# Designing a minibinder for a MerR family regulator

The target is a MerR family transcriptional regulator from Desulfovibrionales.

Target sequence: MDLLQDKKDLPSCSRFIVWSEFIELTGTTPERVFELIEIGWLEPVRTAENILLFQQRDVYKLRKLERICMDFEIDTLSGSIIIDLLERVDSLEKRVRMLSSLY

Starting binder sequence: PSKRERIRELVERVKENPSAGIMEPVREAVEIFEDEPIEVVEEYAKEFGPDSQVVAFFFSAIIEELRARRAQ

Folding the sequences together gives this model.
């Protein structure tokens, strides 16, 4: 429910990207995007008309995925798991640093 | 069969076989909607898409393809 509010109060650094621009910016295919949405890895923003829009962070996330898959010669699903794990590690490291500074 | 029935069949096909490739049904739907205003396609998206990201993606792709063709 409250996630829809983000679309109305967008930060100045964030903008919505239509489907065709997203494909162009990422160099991916519609089928790959569909696969990533189906498994919940990409979570585009939905308009009131139930049309999908992407954000700049989705572009960065997918481009990182493409680079990982290319560099390690692995499939999209495996690469998506690696990216998720790397983001979790980064989040935990930031939390440890923050907690350590409380002393 | 009516446009609505044809679109319903495509939506069900997309929902039943998510891995079968989405762009063939998109191209079929673009032909069905070729003379319709975008607002009509948005009405279909509101009806068929509320509970499915796959269906929302399907209609998003249709609208973008229609816009690209009409800009030519």

All structures and effects on binding described here are computed, and none has been measured.

## The target surface around W19 and F34

The first candidate takes the starting design as its parent and makes two mutations, S52Q and E64S. Binder S52, in a loop, only grazes target R46, while E64 on helix 4 rests against target V18, W19 and S20 and hydrogen-bonds to S20. The candidate is far less likely to bind, by the model, and is set aside. No reliable bound arrangement emerges. Serine may be too short to reach target S20, though the blame cannot be divided between the mutations.

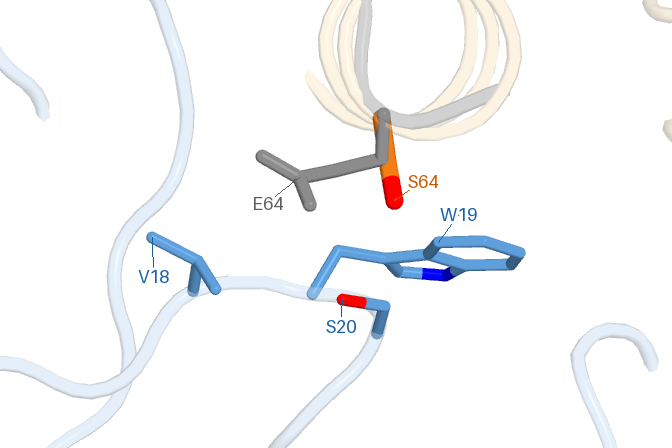
E64S near target V18, W19 and S20, laid onto the parent's pose, with the old side chain gray, the new one orange and target residues blue. Here and below, any dashes link polar atoms that lie close in one sampled model; only those that persist from model to model count as bonds in the text.

Next, F57Q changes a helix 4 residue whose ring touches target W19, P30, V33, F34, I37 and L52. The modelled interface deteriorates sharply, and the parent stands. The binder can no longer be placed with confidence. That target patch is hydrophobic, so a glutamine amide would probably give up its water there without finding hydrogen-bond partners in return.

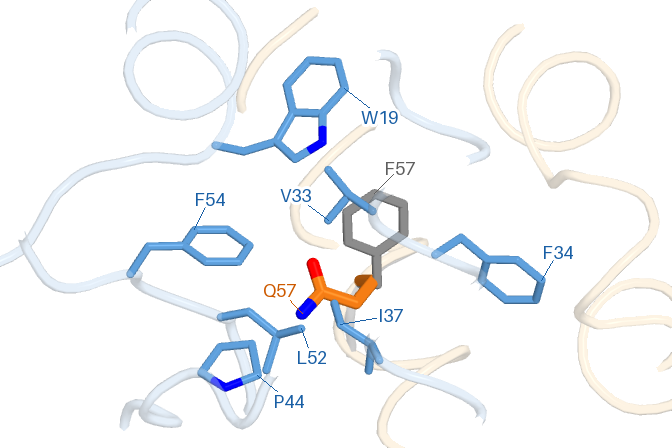
F57Q laid onto the parent's pose, among target residues including W19, V33, F34, I37 and L52.

P18R replaces a binder loop proline that lies against target F34 and E38. This candidate is expected to be a stronger binder and becomes the parent. R18 makes no lasting contact with the target, but binder I22 now reaches target E31. The loop may settle differently without proline's constraint on the backbone; the contacts at position 18 do not themselves explain the gain.

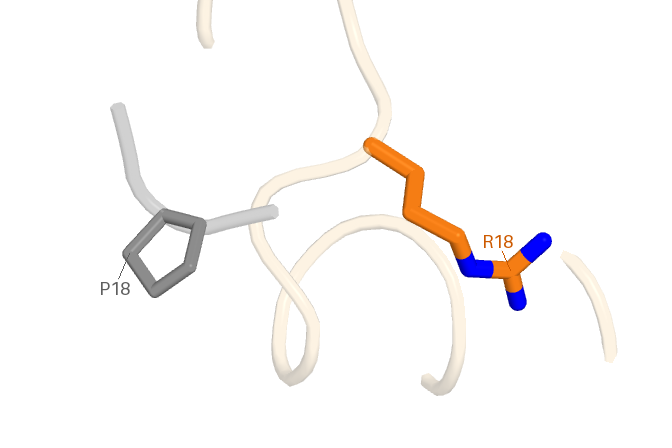
P18R with the old binder laid onto the new pose and no target residue close enough to draw.

D51R and E64K each turn an acidic binder residue basic. D51, in a loop, brushes target R46, and E64 contacts target W19 and S20, with its hydrogen bond to S20. By the model, binding becomes much less likely, so neither is kept. No convincing complex forms. Arginine could repel target R46, and lysine cannot accept a hydrogen bond as glutamate does; either might be responsible.

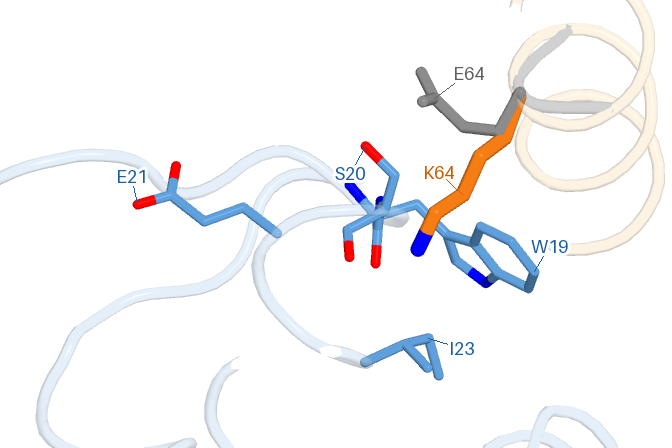
E64K laid onto the parent's pose, beside target W19, S20, E21 and I23.

## The target's E49 loop and the binder helices

I22V comes paired with K46D. On binder helix 2, I22 touches target E31 and F34; on helix 3, K46 forms a backbone-to-backbone hydrogen bond with target E49. The pair is expected to give a far weaker binder and is dropped. Its position on the target is uncertain. Valine offers less hydrophobic surface, and aspartate would put a negative charge near target E49, but these possible costs cannot be separated.

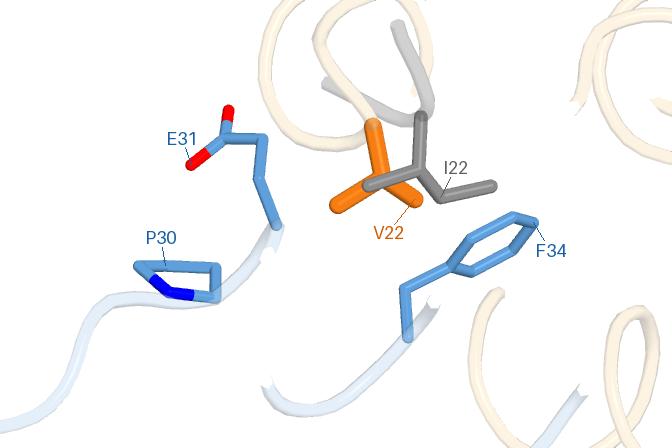
I22V with target P30, E31 and F34.

Another candidate combines K46M with F59L. Binder K46 has its backbone bond to target E49, and F59 on helix 4 just skims target I51. The modelled interface deteriorates, leaving the parent in place. M46 leans on target E49 without the hydrogen bond, and L59 has no stable contact. Binder I22 and P50 gain contacts with target P30 and N50 respectively, and binder Q53 hydrogen-bonds to target R46, while binder F57 loses target P30. The lost backbone bond may outweigh the gains, although F59L could also contribute.

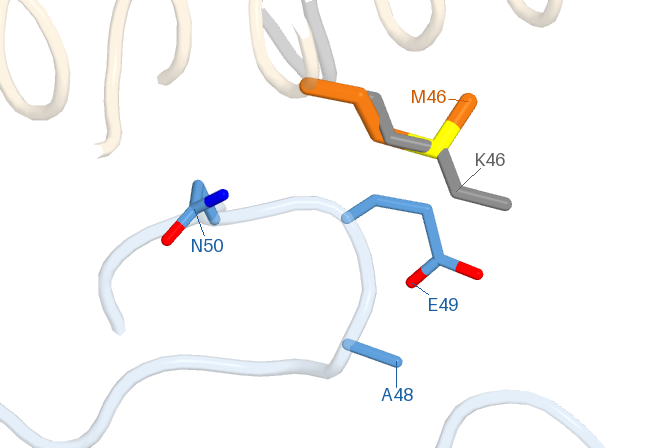
K46M with target A48, E49 and N50.

K46D returns, now with V54A. In the parent, K46 bonds to the backbone of target E49, and V54 on helix 4 sits against target F34 and E38. The model finds this candidate far less likely to bind, and it is discarded. It has no dependable docked position. Both candidates carrying D46 fare this way, which fits repulsion from target E49 without isolating it, since each also trims a hydrophobic side chain facing target F34.

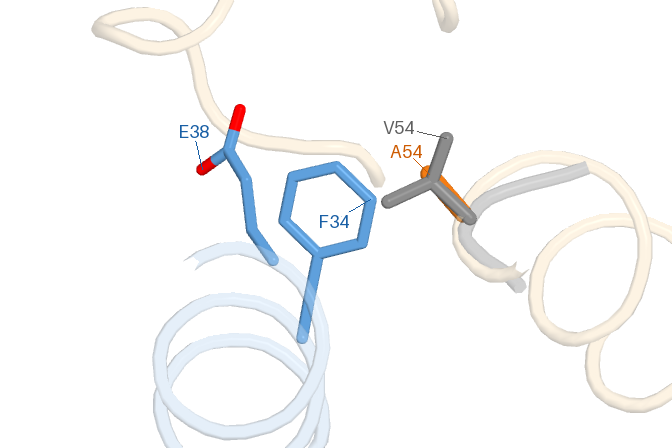
V54A laid onto the parent's pose, next to target F34 and E38.

## Helix 4 and its surroundings

F57L revisits the binder ring that contacts target W19, P30, V33, F34, I37 and L52. The modelled interface improves, and L57 joins R18 in the new parent. Leucine retains target W19, F34, I37 and L52. Meanwhile binder I22 trades target E31 for P30, and binder Q53 gains a hydrogen bond to target R46. Taken with F57Q, this suggests that the site needs hydrophobicity but not an aromatic ring, and that a smaller side chain may let the helix seat more comfortably.

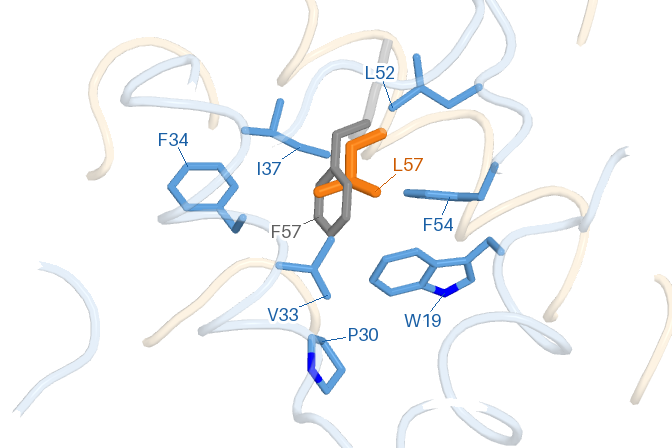
F57L among target W19, P30, V33, F34, I37, L52 and F54.

Farther along helix 4, I63F changes the residue lying against target I51. A much weaker binder is expected, so I63 stays. F63 has no consistent target contact, and binder E64 loses its packing against target S20. The rigid ring probably cannot fit where isoleucine does, and may disturb its neighbour as well.

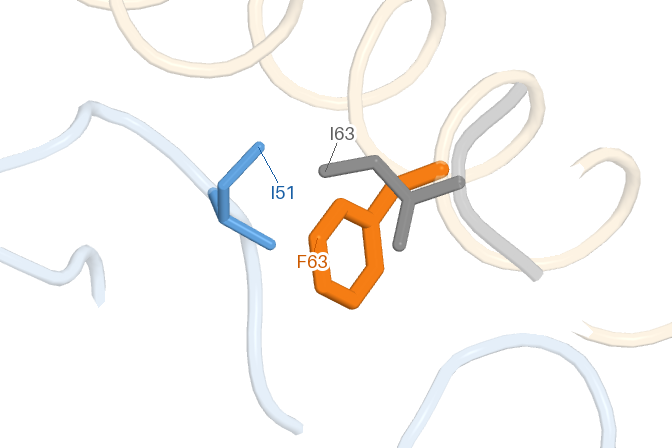
I63F with target I51.

P50E and A61V arrive together. Binder P50, in the loop before helix 4, lightly touches target R46 and N50, while A61 on that helix meets target W19. The candidate is more likely to bind, by the model, and both mutations pass into the parent. E50 remains at the margin, V61 still meets target W19, and binder K46 gains a backbone hydrogen bond to target N50. Valine may cover the tryptophan more fully, or the loop may relax without proline; neither mutation can take sole credit.

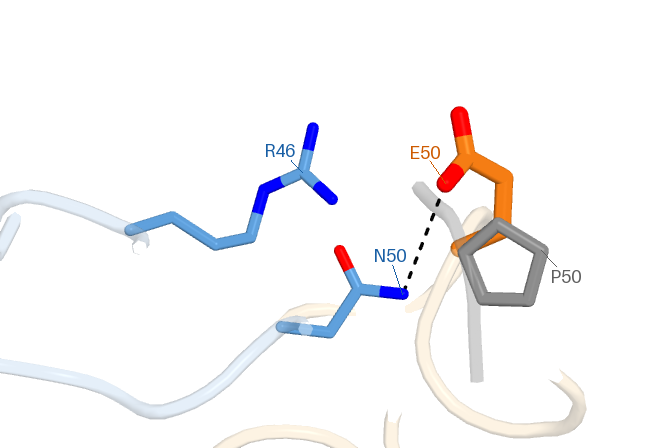
P50E with target R46 and N50.

K46R alters a binder lysine that now packs against target E49 and makes backbone hydrogen bonds with E49 and N50. The modelled interface is essentially unchanged, and the parent keeps lysine. The binder's arginine preserves those contacts and adds a salt bridge to target E49. Charge pairs exposed to water often yield little net benefit, which may be the case here.

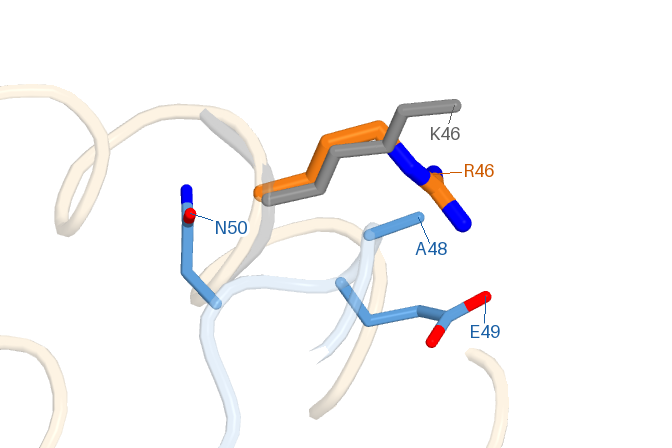
Binder mutation K46R with target A48, E49 and N50.

F33L changes a residue on binder helix 2 that has no regular contact with the target. Binding is about as likely as before, by the model, and the mutation is not carried forward. L33 also stays clear of the target, so this hydrophobic swap probably goes unnoticed at the interface.

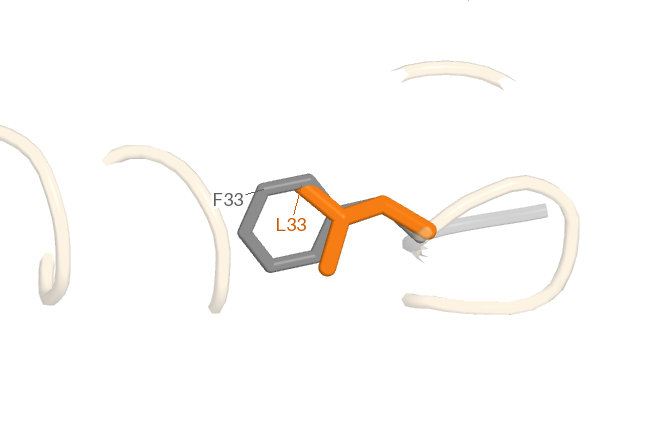
F33L, with no target residue near enough to be drawn.

With V54N, the binder exchanges a valine that now touches target F34, I37 and E38. The result is expected to be a weaker binder, and valine is retained. N54 keeps target F34 and E38 but loses I37. Asparagine is similar in size, so its polarity is the likely problem beside the target's hydrophobic side chains.

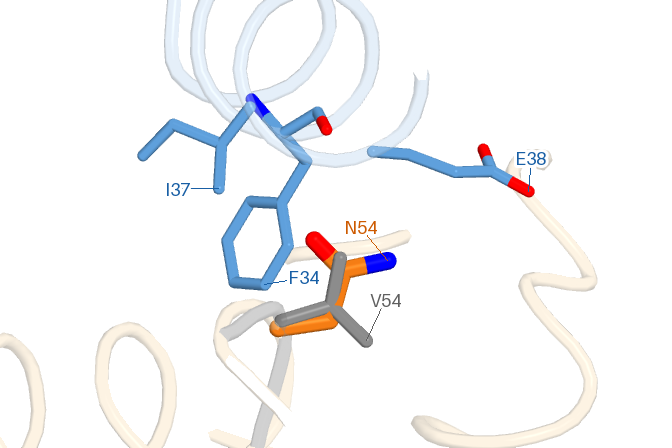
V54N with target F34, I37 and E38.

## Around target L52 and S20

S60K replaces a small helix 4 residue that hydrogen-bonds to the backbone of target L52. The modelled interface deteriorates severely, and S60 remains. The model finds no trustworthy placement for this binder. A serine that reaches the target's backbone implies a close approach, so lysine probably both breaks the bond and crowds the gap.

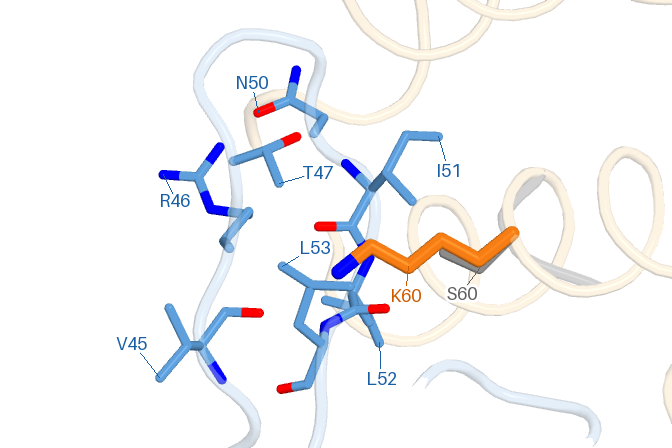
S60K laid onto the parent's pose, near target residues including R46, N50, I51 and L52.

E50Q removes the charge from the binder loop residue that skirts target R46 and N50. The candidate is expected to bind about as strongly as the parent, which keeps E50. Q50 makes a backbone hydrogen bond to target R46. Negative charge here seems dispensable, making attraction to that arginine an unlikely explanation for the earlier gain from P50E with A61V.

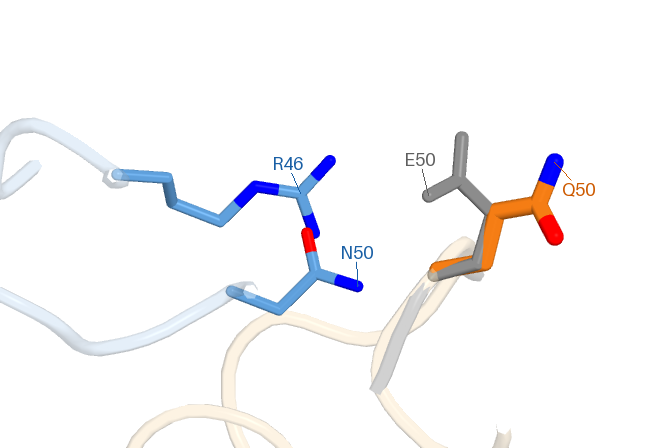
E50Q with target R46 and N50.

V54A and E64Y change two sites on helix 4. Binder V54 contacts target F34, I37 and E38, while E64 contacts target V18, W19 and S20 and hydrogen-bonds to S20. This candidate is far less likely to bind, by the model, and is not adopted. A54 reaches only target F34. Y64 still touches target W19 and S20 but loses V18 and the hydrogen bond. Elsewhere, binder V14 loses target F34 as binder I22 picks up target E31. Both mutated sites give up contacts, so both may contribute.

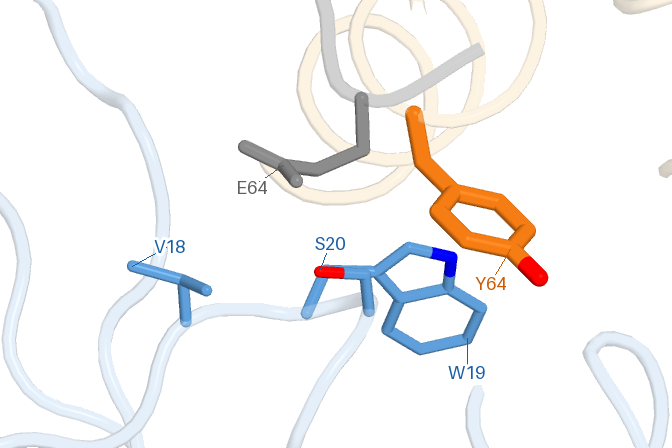
E64Y with target V18, W19 and S20.

A56Y puts a tyrosine on helix 4 where alanine nestles against target N50 and L52. The expectation is a far weaker binder, so the parent is unchanged. No well-defined complex is predicted. As at binder position 60, the helix probably runs too close to the target to accommodate a large side chain.

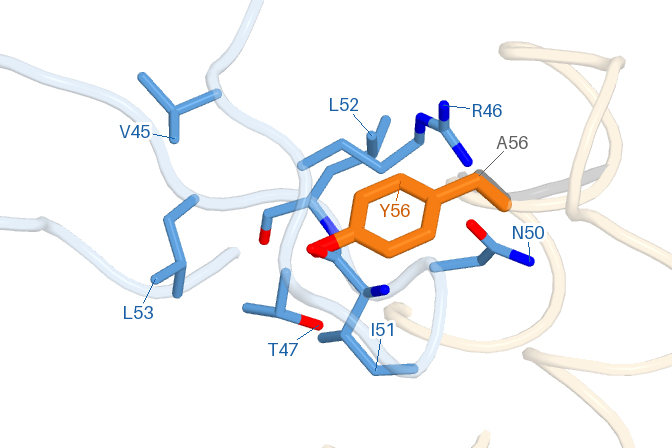
A56Y laid onto the parent's pose, near target residues including R46, N50, I51 and L52.

## Around target P30, E31 and W19

G21N adds a side chain to a binder loop position in faint contact with target E31. The modelled interface holds about level, and the parent keeps glycine. N21 is just as marginal. Binder I22 gains target E31, and target F34 gains binder V61 while losing binder V14. There appears to be room at this edge, but little for asparagine to engage.

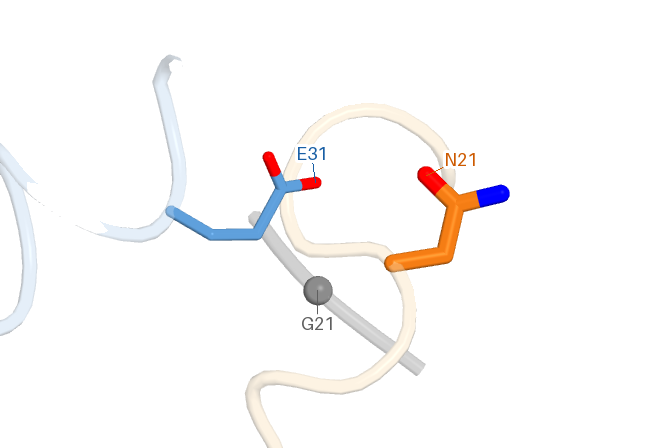
G21N with target E31.

V61Y enlarges the helix 4 residue resting on target W19. By the model, the candidate is less likely to bind, and V61 stays. Y61 touches target W19 and also P30, but binder V14 loses target F34. Since alanine and valine are both accommodated, the bulkier ring may nudge the binder out of position despite its extra reach.

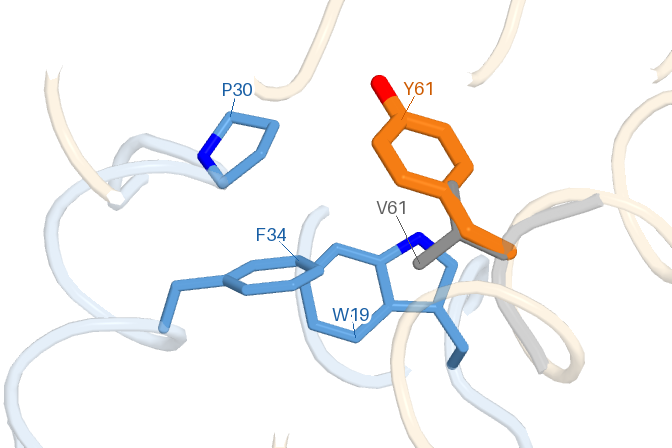
V61Y with target W19, P30 and F34.

## The interface as a whole

The best design carries P18R, P50E, F57L and A61V. It is expected to be a far stronger binder than the starting design, and its interface is predicted with confidence.

Final binder sequence: PSKRERIRELVERVKENRSAGIMEPVREAVEIFEDEPIEVVEEYAKEFGEDSQVVALFFSVIIEELRARRAQ

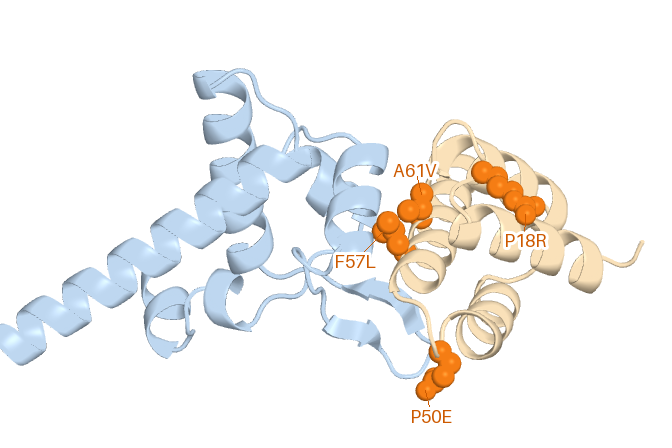
The whole final complex, with the target pale blue, the binder pale orange and side chains that differ from the start as orange spheres.

The predictions favor a binder that lays helix 4 across the target's hydrophobic W19, V33, F34, I37 and L52, using aliphatic side chains of moderate size. Binder position 57 is central and does best with leucine among the residues tried. Around it, the favored binder residues are V54 against target F34 and I37, V61 against target W19, and I63 against target I51. Binder V14, I22 and M23 add hydrophobic cover around target P30 and F34.

Close to target L52, the predictions favor small binder residues: A56 for packing and S60 for its hydrogen bond to the backbone. They also favor lysine or arginine at binder position 46, with backbone bonds to target E49 and N50, and glutamate at 64, bonded to target S20, although the evidence against other residues at these two sites comes only from paired mutations.

The changes to avoid, by the model, are polar amides at binder positions 54 and 57, bulky replacements at 56 and 60, aromatic rings at 61 and 63, and probably a negative charge at 46. Binder positions 21, 33 and 50 tolerate the substitutions tried.